Biochemist: The target is a Candida auris protein containing a ribonucleases P/MRP subunit Pop8-like domain, and our sequence may cover just that domain.

Target sequence: MEAEVPPQWENLHLSVTCDPSLQQTRPQLYEKLNIDLLTWRTLITNALADMYGIVGEARHFDILAKQQKTPALDAVIRVMPEDKDVFITSLASYNFSLSDHLGQEYDVTASITVKNSSPYLGSLVTSELADL

Starting design, a 78-residue minibinder: NSNSKKRASFIMPFELAPSVVLELIEELAASEEEYEELAAEVREQYAEILAEGDVEEASLTIAIDEDGNLGVSLRPVN

In silico complex, binder last:
Amino acid sequence: MEAEVPPQWENLHLSVTCDPSLQQTRPQLYEKLNIDLLTWRTLITNALADMYGIVGEARHFDILAKQQKTPALDAVIRVMPEDKDVFITSLASYNFSLSDHLGQEYDVTASITVKNSSPYLGSLVTSELADL
Amino acid sequence: NSNSKKRASFIMPFELAPSVVLELIEELAASEEEYEELAAEVREQYAEILAEGDVEEASLTIAIDEDGNLGVSLRPVN
Repeated sequence: MEAEVPPQWENLHLSVTCDPSLQQTRPQLYEKLNIDLLTWRTLITNALADMYGIVGEARHFDILAKQQKTPALDAVIRVMPEDKDVFITSLASYNFSLSDHLGQEYDVTASITVKNSSPYLGSLVTSELADL
Repeated sequence: NSNSKKRASFIMPFELAPSVVLELIEELAASEEEYEELAAEVREQYAEILAEGDVEEASLTIAIDEDGNLGVSLRPVN
């Protein structure tokens, strides 16, 4: 058998979910939703800080990709495997207002879902292709 | 679905793009030959974008045509 190489990263597929009232009452605003790379960094940093303070903020992560087509609510990040539970717990517990990041017309509550995780990036990306 | 093509587009930090895209191609390519072909294209595209300077983000498009052929395109984001 070849020598095993432990995975260097754990990849997390993240999705912002907002109050369904936005799509129902203001579909044009919903269709323009775009969580950019800077906003993803702010959200993740805030979630870590909220749960674990400055120790959480010190945890390394890379944002690898986000959806280009609006509504662009999904991203993939990578973290150290030993930090996986820190990130999942912090992100899943974090609630926020979209208006803090996108403007006053987006006065709705949102949260983050960790849809999947894998040491293999391709498995997360190909699921996006299957969903069209 | 009526046209049988599948595609997805992603925005990524430019400095991470070559390692991320090459990892994806390695996982998705059907053969070593397909991998080498796509990897060469990605490296060339990355070099062209790098030469433009001051690029922070890149757009990656992944496509599978009706014959199952993998296509990968990397472009700068303005």

Where does the binder sit?

Structural biologist: Its first strand pairs with the target strand running from D62 to Q67 and with the adjoining Q68, close to target L37. Its first helix lies against a helical stretch of the target that includes L121, V125 and T126. Every structure and outcome here is computed rather than measured, so treat the effects on binding as plausible guesses.

Biochemist: The first trial is I11A, in the binder's first strand. What happens?

Structural biologist: It scores far below the start. Binder I11 rests against target L37, K66 and Q68. Alanine keeps the backbone hydrogen bond and packing with K66 but reaches neither of the others, and binder F10 also loses K66. Strand pairing apparently needs support from the side chain.

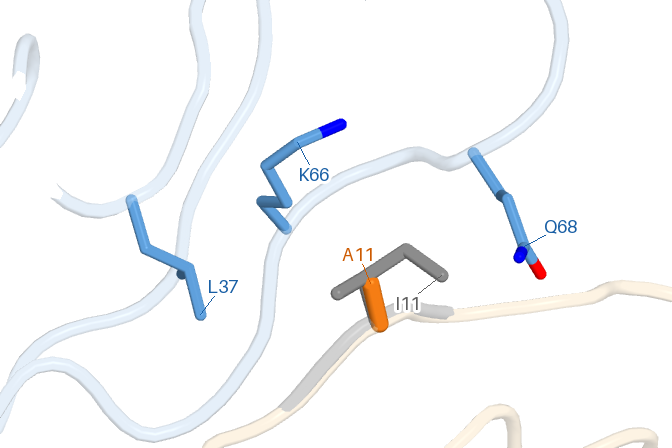
I11A, with the old side chain gray, the new one orange, and target L37, K66 and Q68 blue. In every panel, a dashed line is a polar contact in that particular model; a bond that most other predictions lack is treated as absent in the text.

Biochemist: What about a larger residue there, I11Y?

Structural biologist: That is predicted to be strongly deleterious. Tyrosine retains the backbone bond and touches target K66 and Q68, but misses L37. Both replacements lose L37, which suggests that isoleucine's branched, aliphatic shape matters more than bulk.

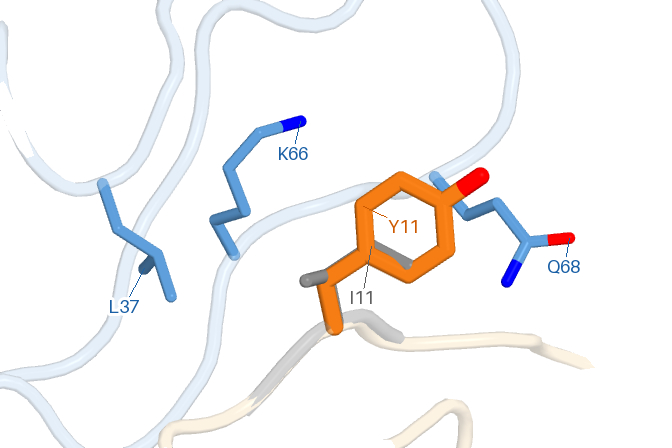
I11Y beside target L37, K66 and Q68.

Biochemist: And M12Q together with S59A?

Structural biologist: The pair is inferior by the score. Binder Q12 still lies against target A65 and adds a hydrogen bond to the L64 backbone. On the binder's second strand, A59 lacks the hydroxyl that bonded to target Q68. Binder R7 gains target L132, but the gains seem not to compensate, and either substitution could be responsible.

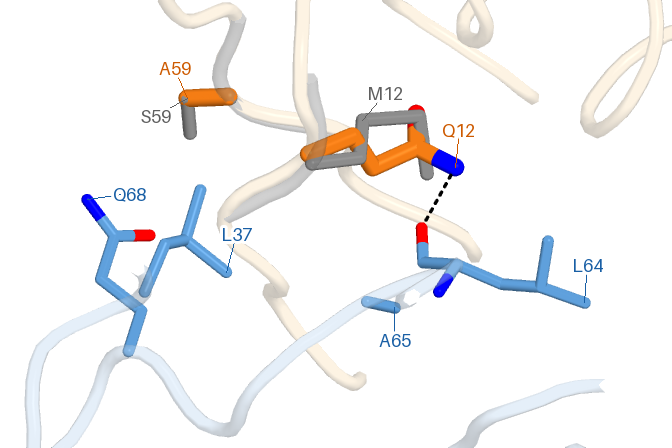
M12Q and S59A with target L37, L64, A65 and Q68.

Biochemist: How does I11Y do alongside P13M?

Structural biologist: It is computed to be highly unfavorable. No reliable pose emerges, so I cannot describe new contacts. Binder P13 normally sits against target L37 and I63, but I11Y is already costly alone, leaving the proline's importance uncertain.

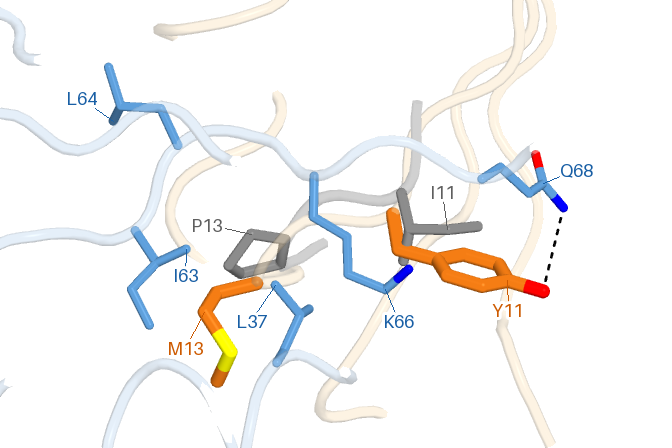
I11Y and P13M near target L37, I63, L64, K66 and Q68.

Biochemist: What does F10Y do in that same strand?

Structural biologist: It is predicted to be neutral. Binder F10 contacts target A65, K66, V125 and E128. Tyrosine keeps A65 and K66, loses V125 and hydrogen-bonds to E128, perhaps an even trade of nonpolar contact for polar.

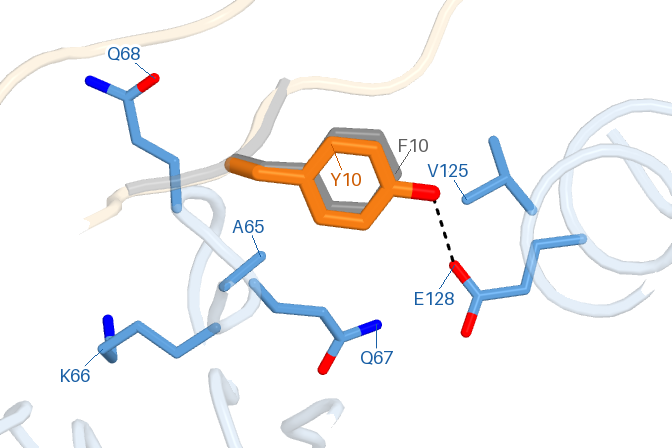
F10Y among target A65, K66, V125 and E128.

Biochemist: And N1S, at the binder's amino terminus?

Structural biologist: It scores level with the start, which remains the working design. Neither asparagine nor serine makes lasting contact with the target from this loop.

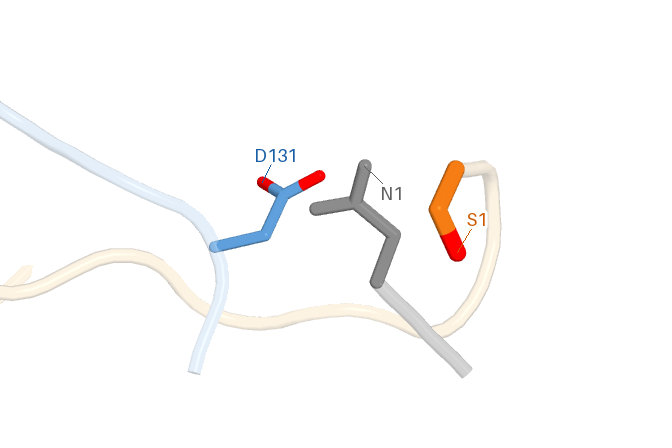
N1S and target D131, with the old binder laid onto the new pose.

Biochemist: What comes of R7H with F10L, both in the first strand?

Structural biologist: This pair scores above the start and becomes the working design. Binder R7 only grazes target L129 and L132, and H7 similarly brushes L129 and A130. Leucine keeps just A65 among the phenylalanine's partners, and binder I11 loses target L37, so that contact is not always indispensable. These contacts do not explain the gain, and neither substitution can take sole credit.

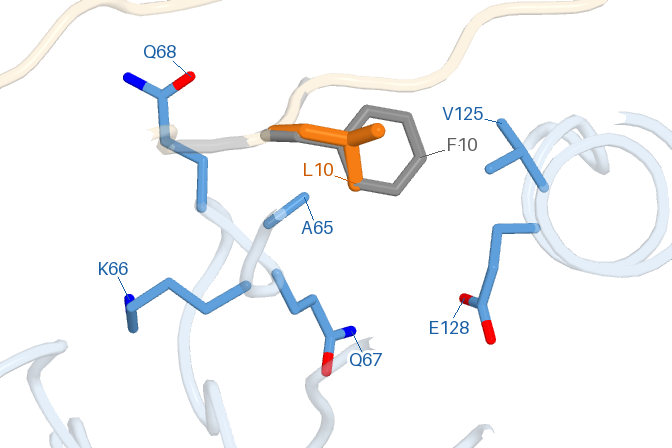
F10L with target A65, K66, V125 and E128.

Biochemist: With those carried forward, how does L28N fare in the first helix?

Structural biologist: It is computed to be unfavorable. Asparagine touches target T126, as leucine does, but the helix contacts rearrange. Binder L24 loses target L121, and binder E27 loses Y120 and a hydrogen bond to the L121 backbone. Meanwhile binder V20 gains L121 and E27 gains S123. A polar amide may seat this largely nonpolar helix face less well.

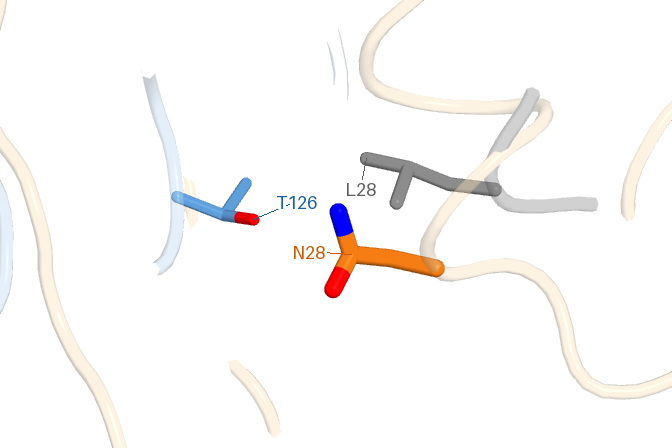
L28N next to target T126.

Biochemist: What about K5A plus M12N?

Structural biologist: That scores far below the working design, and the binder cannot be placed with confidence. Binder K5 is a loop residue without a stable target partner, whereas M12 covers target A65. I suspect the short, polar residue at 12, though the trial does not isolate it.

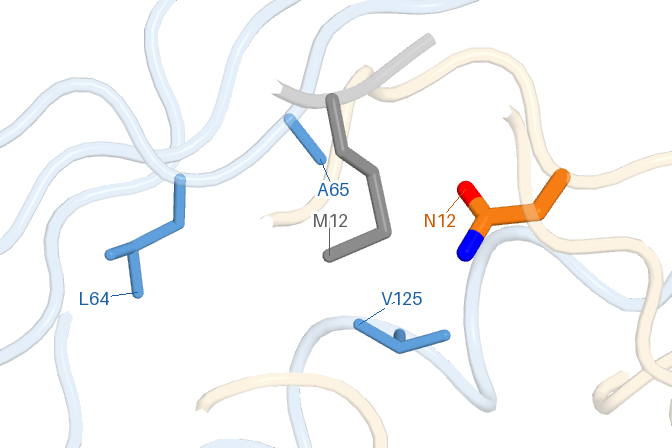
M12N with target L64, A65 and V125, the variant laid onto the earlier design's pose.

Biochemist: And E57S, in the second strand?

Structural biologist: By the score it is far inferior. Binder E57 leans on target L37, which serine hardly reaches. Glutamate's methylene groups probably help cover that leucine, so length may matter here.

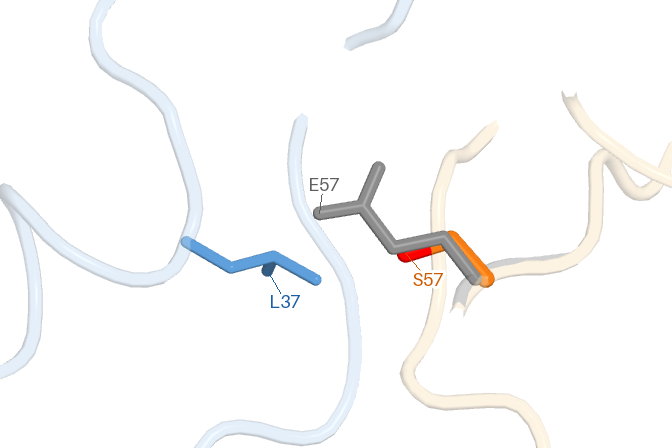
E57S beside target L37.

Biochemist: Back in the first helix, what does L16N do?

Structural biologist: It is predicted to be deleterious. Binder L16 rests on target D62, while asparagine leaves D62 and only skims I63. Lost packing is a possible cause.

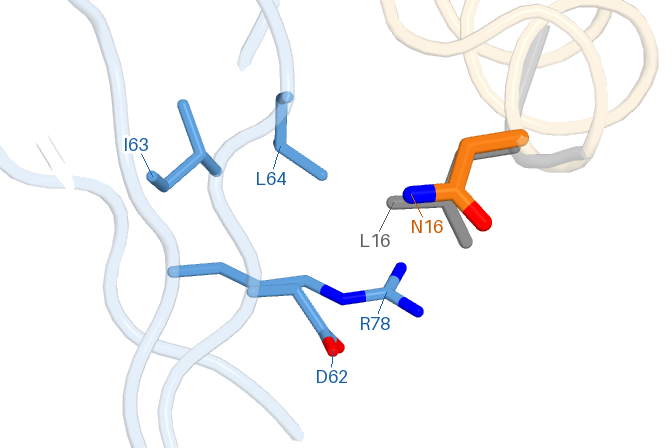
L16N near target D62, I63, L64 and R78.

Biochemist: How about S9A, in the pairing strand?

Structural biologist: It scores about the same as the working design, so serine stays. Both residues lie against target Q68 and share a backbone hydrogen bond with it, an interaction that needs no hydroxyl.

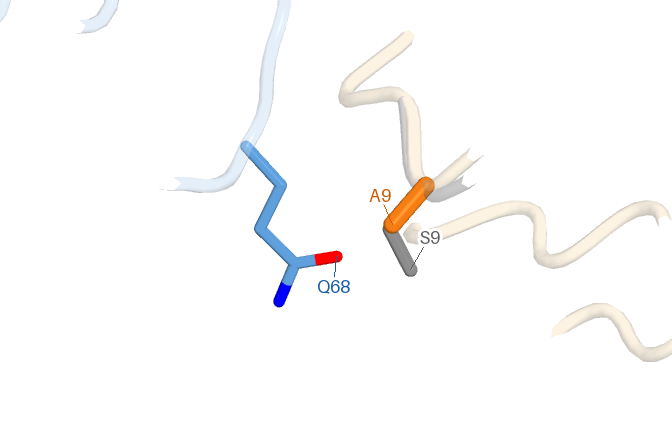
S9A alongside target Q68.

Biochemist: What if L10F restores the ring, together with L24M?

Structural biologist: The combination is computed to be unfavorable. Binder F10 adds target E128 to A65, and I11 regains L37. In the helix, M24 keeps target V125 but loses L121. Larger or longer side chains may fit poorly together here, but their effects cannot be separated.

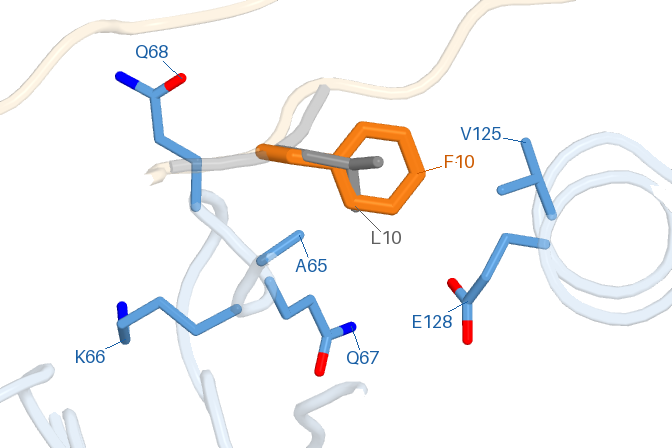
L10F among target A65, K66, V125 and E128.

Biochemist: And L16D with L24I?

Structural biologist: Together they are predicted to be neutral, and neither is kept. Binder D16 loses target D62, as like charges might. I24 holds target L121 and trades V125 for G122, while binder L28 loses T126. However, binder H7 gains hydrogen bonds to target D131, including a backbone pairing, and L10 reaches L129. Those gains may offset the loss at 16.

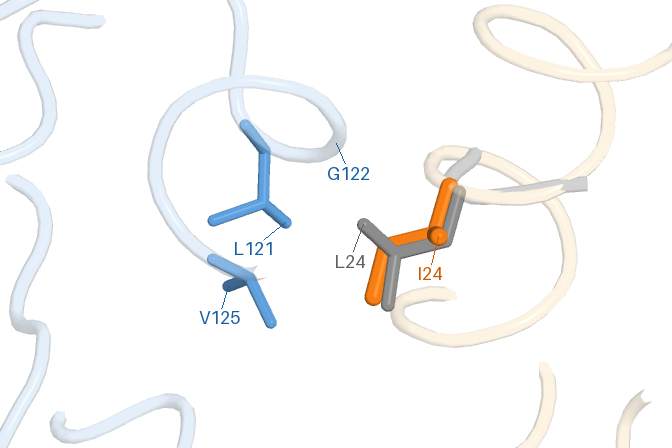
L24I with target L121, G122 and V125.

Biochemist: What happens with E23K and S59F?

Structural biologist: They score far below the working design. Binder K23 still touches target L121 despite the reversed charge. F59 gives up the hydrogen bond to target Q68 and meets L37 instead. Binder S9, L16 and E27 also lose packing against Q68, D62 and G122, respectively. The bulky ring may displace the binder, although the new charge could contribute.

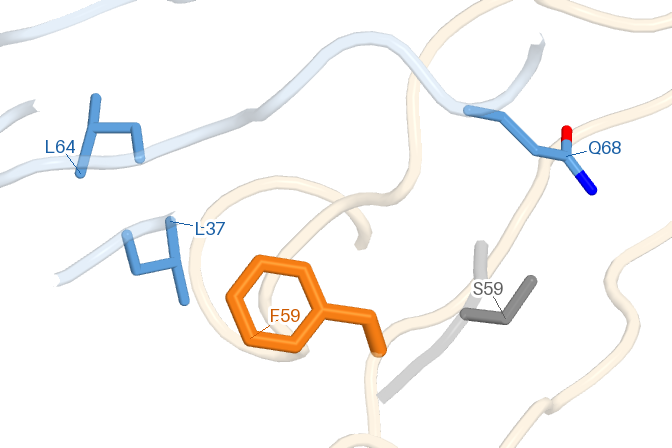
S59F near target L37, L64 and Q68.

Biochemist: How does L24A fare?

Structural biologist: It is superior by the score and becomes the working design. Binder L24 presses on target L121 and V125, whereas alanine just brushes V125 and T126. Binder L10 switches from target A65 to L129 and A130, and K6 gains L132, while E27 loses Y120 and its bond to the L121 backbone. A smaller side chain may let the binder settle against the target's carboxyl-terminal end.

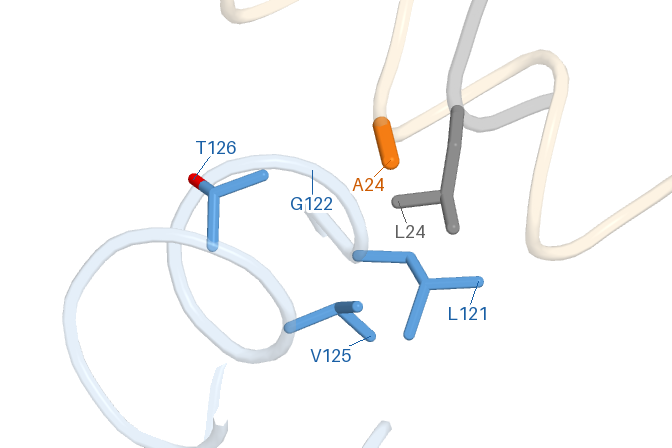
L24A with target L121, G122, V125 and T126.

Biochemist: Which design is best overall?

Structural biologist: The one carrying R7H, F10L and L24A. It scores far above the start, and its interface is predicted with confidence.

Final sequence: NSNSKKHASLIMPFELAPSVVLEAIEELAASEEEYEELAAEVREQYAEILAEGDVEEASLTIAIDEDGNLGVSLRPVN

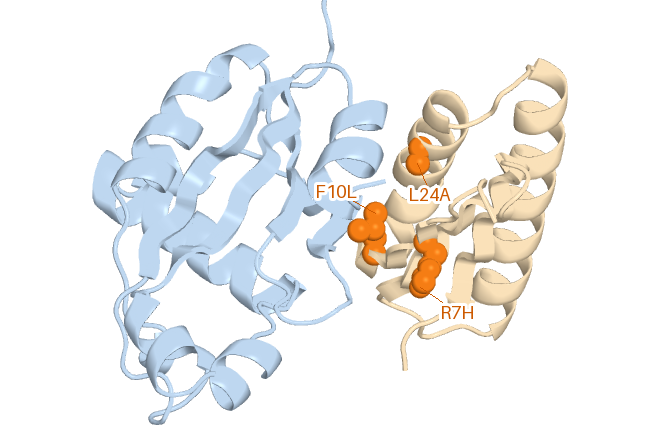
The final complex, with the target pale blue, the binder pale orange, and side chains that differ from the start as orange spheres.

Biochemist: So what does this target want from a binder?

Structural biologist: The predictions favor a strand whose positions 9 and 11 pair with the backbone of target Q68 and K66. Position 9 accepts serine or alanine, but 11 prefers isoleucine to alanine or tyrosine. Binder I11, P13 and the long E57 surround target L37. Keeping M12 over target A65 and S59 bonded to Q68 looks prudent, though that evidence comes from paired substitutions.

On the binder helix, they favor leucines at 16 and 28, against target D62 and T126, and a small alanine at 24. In that setting binder L10, introduced with H7, meets target L129 and A130. They argue against shortening 57 to serine or placing asparagine at 16 or 28 and, less certainly, against a polar residue at 12 or a bulky ring at 59.